Engineer: The target is Ribonuclease 3 from Chlamydia trachomatis serovar A: MQHTVDIQAIESKLNFTFSHPRLLITALTHPSYRNEFPSAEEDSERLEFLGDAVLGLVVTEHLFLLFPALNEGLLSTTRAALVNAEACFEYTQKLSLGEHLLIGRGEKMQSHRGKISAYANLLEAILGAVYLDGGLSPARQIIVPLLPDKESILPLMLVNPKNRLQQFTQQTLKVLPSYKALPWKSEDGSPGYHVQVFVNGDLWGEGFAGSKKEAEKLAAKQALSTHDNKN

The starting minibinder is: SIKEYLEMVLNLADLMGQFGKEIELMAEELLKNIGNTTIEDLKKFNKIVKEVAEGLGQKYEDVEEVYEEVVEELEEKQ

The two are predicted to dock like this:
């Protein structure tokens, strides 16, 4: 079965015209589509690989120029928040690109998590294609408007409880928190992590979650709740 | 005045570490262009400072009161 791609609609959404439209077709081609429709020449995976670096570079450059007083640690944490799967999913939705994804019939049985992953990968693949066709400048022109305004980014850094805890302990005690992660199984046997956060050698908080990153956020949140005397 | 508001913000920024340094740079830019500073510029800036200050546990009530007086005065001149 052949599927028709509306190249002009996508180019309008990107405000970019491809000199080599096959790059766009490749970026839209999920591996599951290629497996089910053998006439597809390539899938998006190599473009995703390239696009990840392009996205990272543009966001890094943007934060570097916007926030000259922030150290590498805060810039790095902020970049991670702006390029993670959930963020990229939102960018794909803002550009209305998801409907153009060429995805296999079996893969269309998507959980919400699977849809986030597929859309995040789609964004990266399209950015890789734009970069190969037009260079960094058009990729930057697509990416930067999708990012939060300067006015939103700086306060957003404080939504992450790890950043809040770091600032609190630095200001009040002149030290940094230390995190210790151990494997953990929930009562249903699912694998996860038990994370403890220490300040000056004292246990300040703990968190349990399916991912190390989420368990760390929970540990930091508990530490703040107990030791930030706002109540 | 706008200048009084920005000076209060600069004093508060001294308590906010790296975030305070970023706020300081923004305030200095507004001061350089104070004659061209719009009410919208002030609203955007105040929102940033308030959210950062409150996120770091700093009191913002005195600064916000002066901000509101400045905006009210500027709106009356328009």
């Amino acid at each position: 079965m052949q599927h028709t791609v509306d190249i002009q609609a996508i180019e309008s959404k990107l405000n970019f015209t491809f000199s080599h439209p096959r790059l766009l077709i490749t970026a839209l081609t999920h591996p599951s589509y290629r497996n089910e429709f053998p006439s597809a020449e390539e899938d998006s995976e190599r473009l995703e690989f390239l696009g990840d670096a392009v996205l990272g570079l543009v966001v890094t450059e943007h934060l570097f120029l916007l926030f000259p007083a922030l150290n590498e640690g805060l810039l790095s944490t902020t970049r991670a928040a702006l390029v993670n799967a959930e963020a990229c999913f939102e960018y794909t939705q803002k550009l209305s690109l998801g409907e153009h994804l060429l995805i296999g019939r079996g893969e269309k049985m998507q959980s919400h998590r699977g849809k986030i992953s597929a859309y995040a990968n789609l964004l990266e693949a399209i950015l890789g294609a734009v970069y190969l066709d037009g260079g960094l400048s058009p990729a930057r022109q697509i990416i930067v408007p999708l990012l939060p305004d300067k006015e939103s980014i700086l306060p957003l850094m404080l939504v992450n409880p790890k950043n809040r805890l770091q600032q609190f302990t630095q200001q009040t005690l002149k030290v940094l928190p230390s995190y210790k992660a151990l494997p953990w199984k929930s009562e249903d046997g699912s694998p996860g992590y038990h994370v403890q956060v220490f300040v000056n050698g004292d246990l300040w908080g703990e968190g349990f979650a399916g991912s190390k990153k989420e368990a760390e956020k929970l540990a930091a949140k508990q530490a703040l709740s107990t030791h930030d005397n706002k109540n | 005045s706008i200048k009084e508001y920005l000076e209060m913000v600069l004093n508060l920024a001294d308590l906010m570490g790296q975030f305070g340094k970023e706020i300081e740079l923004m305030a200095e830019e507004l001061l350089k262009n104070i004659g061209n500073t719009t009410i919208e510029d002030l609203k955007k800036f105040n929102k940033i400072v308030k959210e950062v200050a409150e996120g770091l546990g700093q009191k913002y009530e005195d600064v916000e009161e002066v901000y509101e007086e400045v905006v009210e005065e500027l709106e009356e001149k328009q």

Analyst: All structures here are computed models, and the binding outcomes drawn from them are predictions, not measurements.

Engineer: What does the first step, I48M/K59N/V70A, do to the binder?

Analyst: Predicted binding is much stronger, so this becomes the template for further mutations. In helix 2, M48 rests against the target's E151 and P155, as isoleucine did, while positions 59 and 70 make no lasting contact before or after. Binder K44 gains a salt bridge to target D149, and binder L25 leaves target P68. Flexible methionine may fit this surface better, but its contribution isn't isolated.

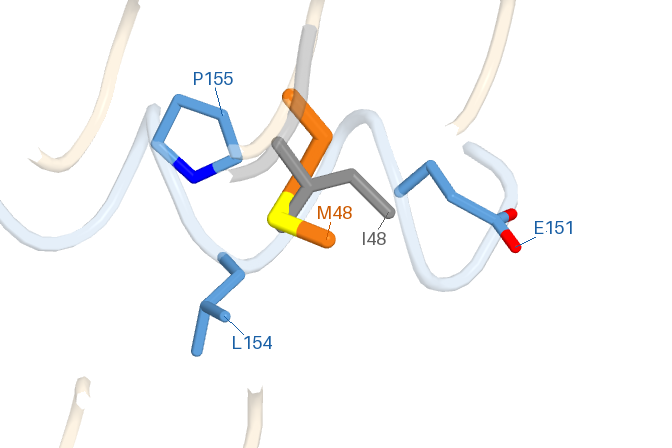
I48M beside target E151, L154 and P155, with the old side chain gray, the new one orange and target residues blue. Only one of the repeated predictions is pictured each time, with dashes for its possible hydrogen bonds; the text follows the consensus of the predictions, so the two can differ.

Engineer: What about F19W, in helix 1?

Analyst: It is expected to hurt badly. F19 sits among the target's L74, L154, M157, L158 and Q167, a mostly hydrophobic patch. Tryptophan keeps those neighbors, reaches target N163 and hydrogen-bonds to the backbone of L154, but binder Q18 loses contact with target L70. The larger ring may crowd the site despite its added contacts.

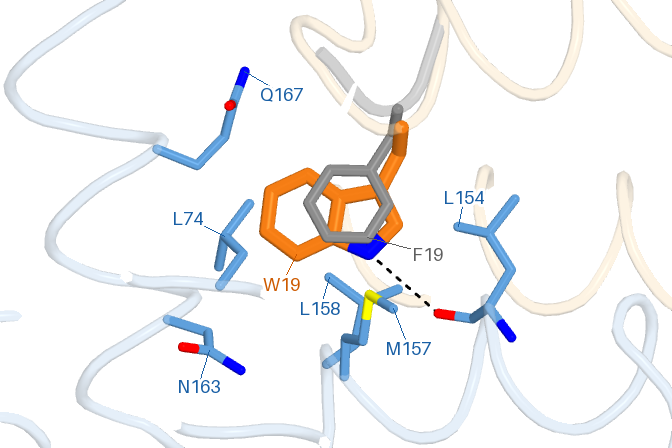
F19W among target L74, L154, M157, L158, N163 and Q167.

Engineer: And K21S/M48R/V52I?

Analyst: That comes out far behind in the prediction. In the template, K21 grazes target A69, M48 covers target E151 and P155, and V52 meets target L154, P155 and L158. The mutant cannot be placed reliably. A charge at 48 or extra bulk at 52 could disturb this packing.

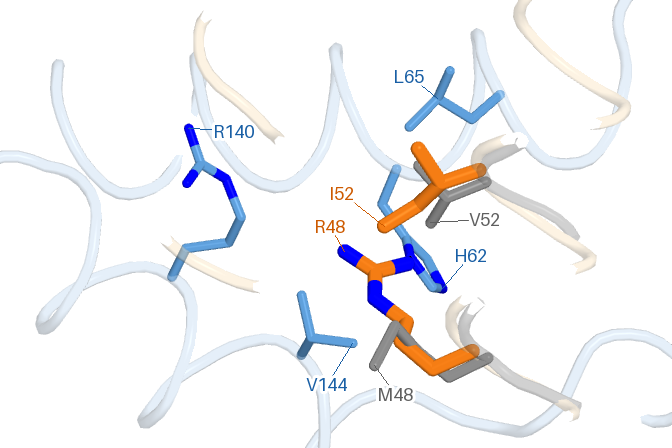
M48R/V52I with target H62, L65, R140 and V144, the old binder overlaid on the new pose.

Engineer: How does Q18L/K44R/G55W fare?

Analyst: Predicted binding is much weaker. Leucine cannot keep Q18's hydrogen bond to the backbone of target N71, and lies instead by target L74 and D228. R44 forms salt bridges with target D149 and E151. Where glycine only brushed target L158, W55 presses on it and on target K221 and L224. The binder shifts, and its F19 and E22 both lose target L154, so the new contacts seem a poor trade.

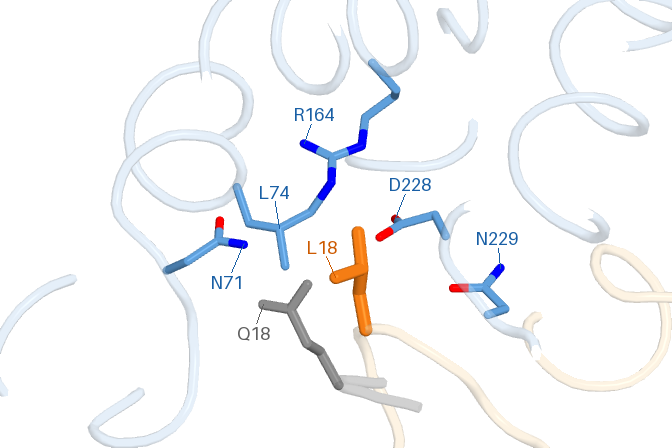
Q18L with target N71, L74, R164, D228 and N229, the old binder overlaid on the new pose.

Engineer: What happens with M48K/V52Y/Q58Y?

Analyst: It is predicted to be strongly deleterious. The template's M48 and V52 both lean on target P155, while Q58 hardly reaches target Q171. The mutant has no dependable pose, so I can only infer that lysine or a bulky tyrosine disrupts the nonpolar fit.

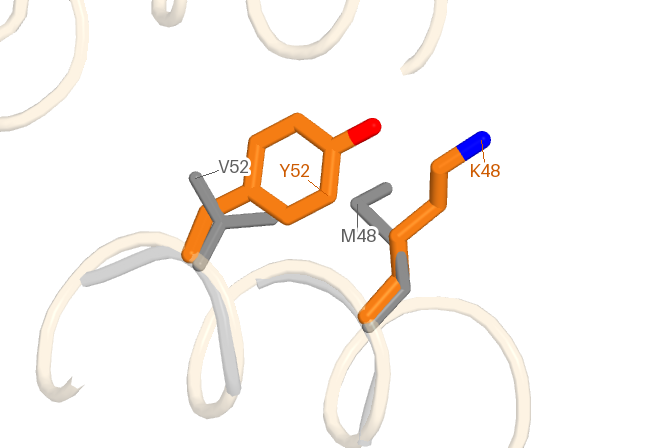
M48K/V52Y, the old binder overlaid on the new pose, with no target residue near enough to draw.

Engineer: And M48I/E51F?

Analyst: This is predicted to diminish binding sharply. Binder M48 and E51 both touch target P155, and the mutant's placement is uncertain. Isoleucine at 48 packs here in the starting design, which casts suspicion on phenylalanine, but losing methionine may also matter.

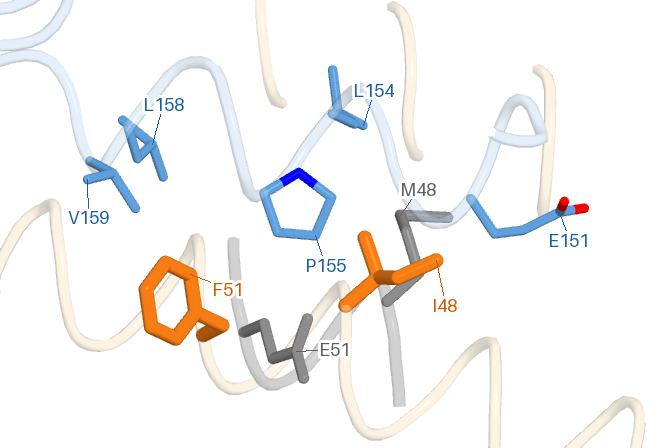
M48I/E51F with target E151, L154, P155, L158 and V159.

Engineer: What does N11K/E72K do?

Analyst: It comes out slightly ahead in the prediction and becomes the template. Neither position 11 in helix 1 nor 72 in helix 2 touches the target consistently, before or after. The binder grows more positive, but contacts don't explain the gain.

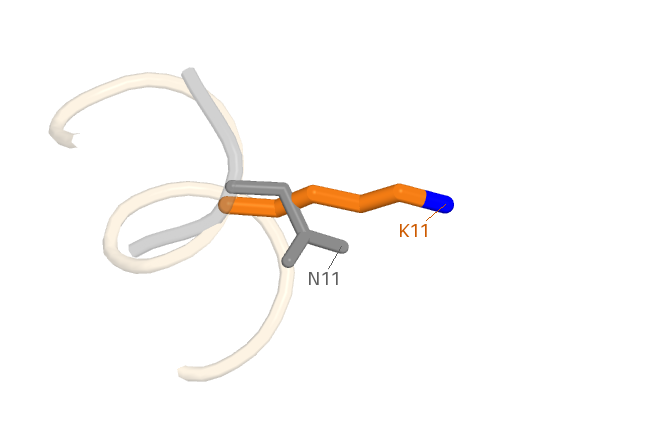
N11K, with no target residue near enough to draw.

Engineer: How about E22Q?

Analyst: It is predicted to be neutral, so the template stays. In helix 1, both side chains nestle against target F67, A69, L70 and L154. Glutamate hydrogen-bonds to the target backbone at A69 and L70, whereas glutamine, which can donate as well as accept, bonds at L66 and A69. Nearby contacts also reshuffle around target Q167 and E151, apparently an even exchange.

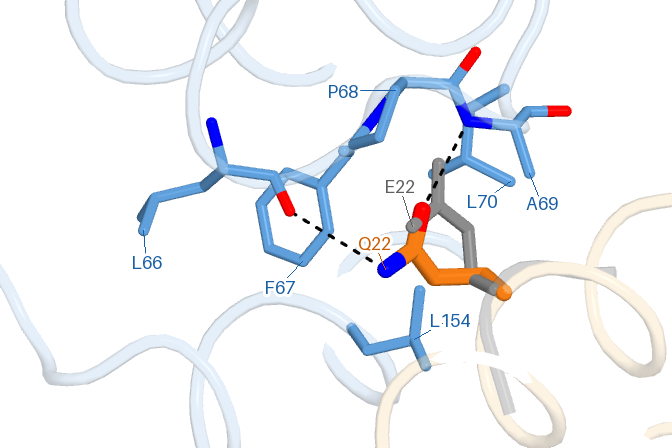
E22Q beside target L66, F67, P68, A69, L70 and L154.

Engineer: And the combination E22Q/A70V?

Analyst: That is expected to help a little, and both mutations enter the template. Q22 makes the same backbone bonds as in the previous step, and binder M26 picks up target E151. The only sequence difference from that step is the restored valine at 70, which has no stable target contact, so the small edge is unexplained.

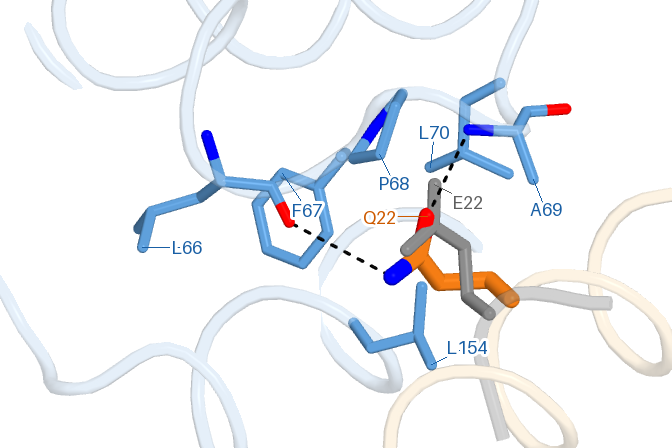
E22Q with target residues L66 through L70 and L154.

Engineer: What comes of Q18I/M26V?

Analyst: It falls far behind in the prediction. The template's Q18 hydrogen-bonds to target Q167 and the backbone of target N71, while M26 lies along target K150 and E151. The mutant finds no convincing position. Isoleucine's side chain cannot make those bonds, valine has less reach, and both are less comfortable in a helix; any of these could contribute.

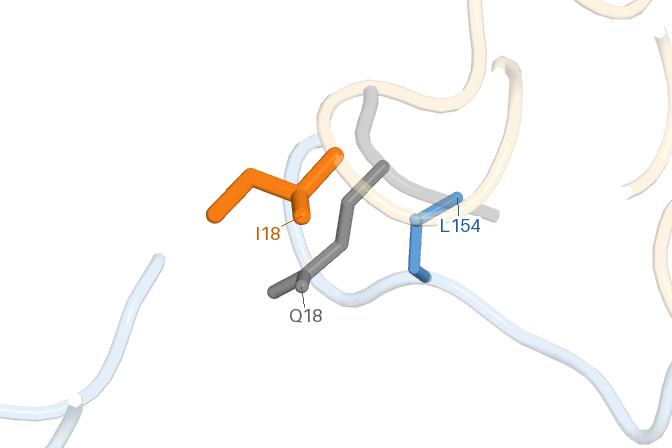
Q18I with target L154, the old binder overlaid on the new pose.

Engineer: And G17L/Q22P?

Analyst: A large loss of binding is predicted. Binder G17 only skims target Q167 and Q171, but Q22 holds the target backbone at L66 and A69. No trustworthy pose emerges for the mutant. Proline is the likelier cause, since it removes the side-chain amide and tends to break helices, though leucine isn't cleared.

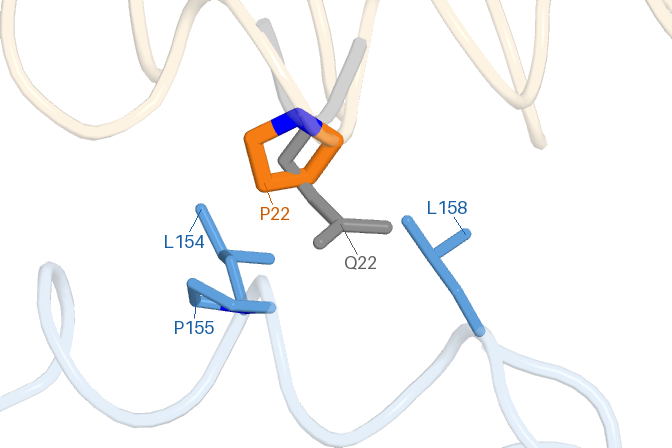
Q22P with target L154, P155 and L158, the old binder overlaid on the new pose.

Engineer: What about G17K?

Analyst: It is predicted to boost binding slightly and joins the template. Lysine makes no persistent target contact itself. Elsewhere, binder K11 gains a salt bridge to target E214, and binder L15 and F19 meet target L74 and L70, respectively. Some contacts go, including L15's backbone bond to target Q171. Replacing glycine may steady helix 1 and adjust how it sits.

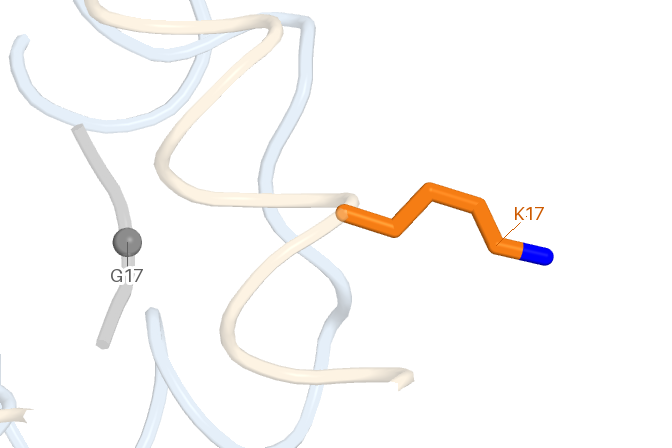
G17K, the old binder overlaid on the new pose, with no target residue near enough to draw.

Engineer: How does K3E/Q22L do?

Analyst: It is expected to hurt a great deal. K3, early in helix 1, has a salt bridge to target D188 and a hydrogen bond to target S190; glutamate keeps neither. L22 still fits against the target loop around F67 and A69, but loses the backbone bonds. Binder K11's bridge to target E214 also disappears. These polar losses plausibly outweigh new contacts at target N160 and N163, though either mutation could be responsible.

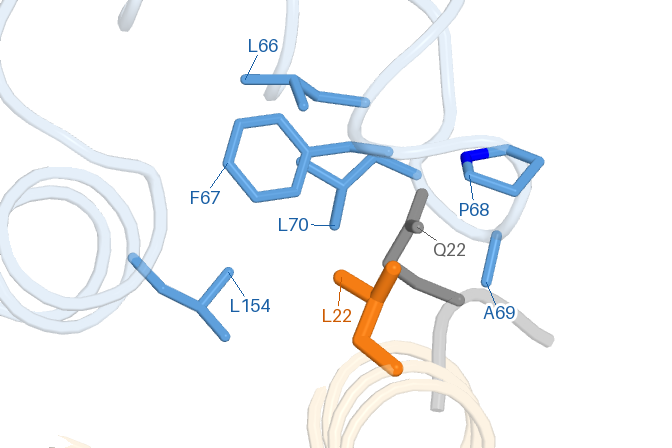
Q22L beside target L66, F67, P68, A69, L70 and L154.

Engineer: And S1G/I39V?

Analyst: Predicted binding is about unchanged, and the template is kept. Neither the binder's first residue nor position 39 in helix 2 engages the target steadily in either form, which fits that result. Binder K11 loses target E214 and approaches like-charged target K217, while binder E4 and Q58 gain hydrogen bonds, perhaps compensating.

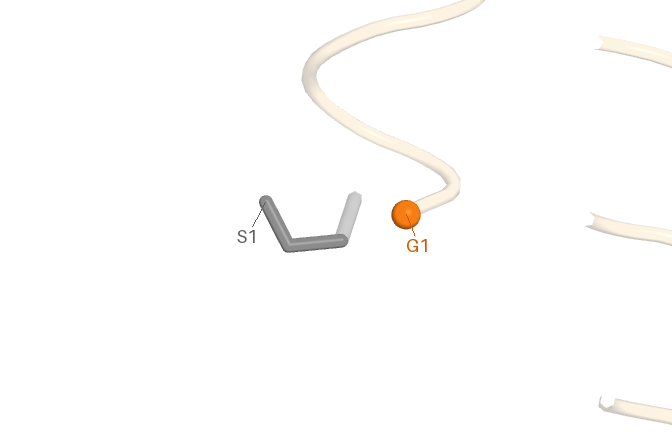
S1G, with no target residue near enough to draw.

Engineer: Which design is best overall?

Analyst: The template carrying N11K/G17K/E22Q/I48M/K59N/E72K, whose predicted binding is far stronger than the start's, with a confidently modeled interface: SIKEYLEMVLKLADLMKQFGKQIELMAEELLKNIGNTTIEDLKKFNKMVKEVAEGLGQNYEDVEEVYEEVVKELEEKQ

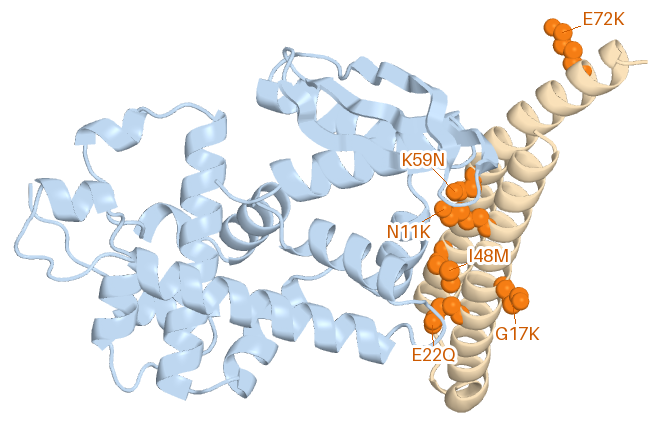
The final complex, with the target pale blue, the binder pale orange and side chains that differ from the start as orange spheres.

Engineer: What does this target want from a binder?

Analyst: The predictions favor a closely fitted hydrophobic center, with binder L15, F19, M48, V52 and L56 covering the target's L74, L154, P155, M157 and L158. Phenylalanine is preferred to tryptophan at 19. Methionine at 48 and valine at 52 look worth keeping, though that evidence comes from combined mutations.

Beside that center, they favor polar side chains that bond to the target backbone: glutamine at 18, glutamine or glutamate at 22 and, in the final model, asparagine at 59. Around the rim, binder K3, K11 and K44 pair with target D188, E214 and D149, while binder E29, D62 and E65 pair with target K150, K217 and K213, though none of these pairs is tested alone.

The designs predicted to fare worst add bulky aromatics in or beside the center, put a positive charge at 48, reverse the charge at 3, or place nonpolar residues, including proline, where 18 and 22 make hydrogen bonds.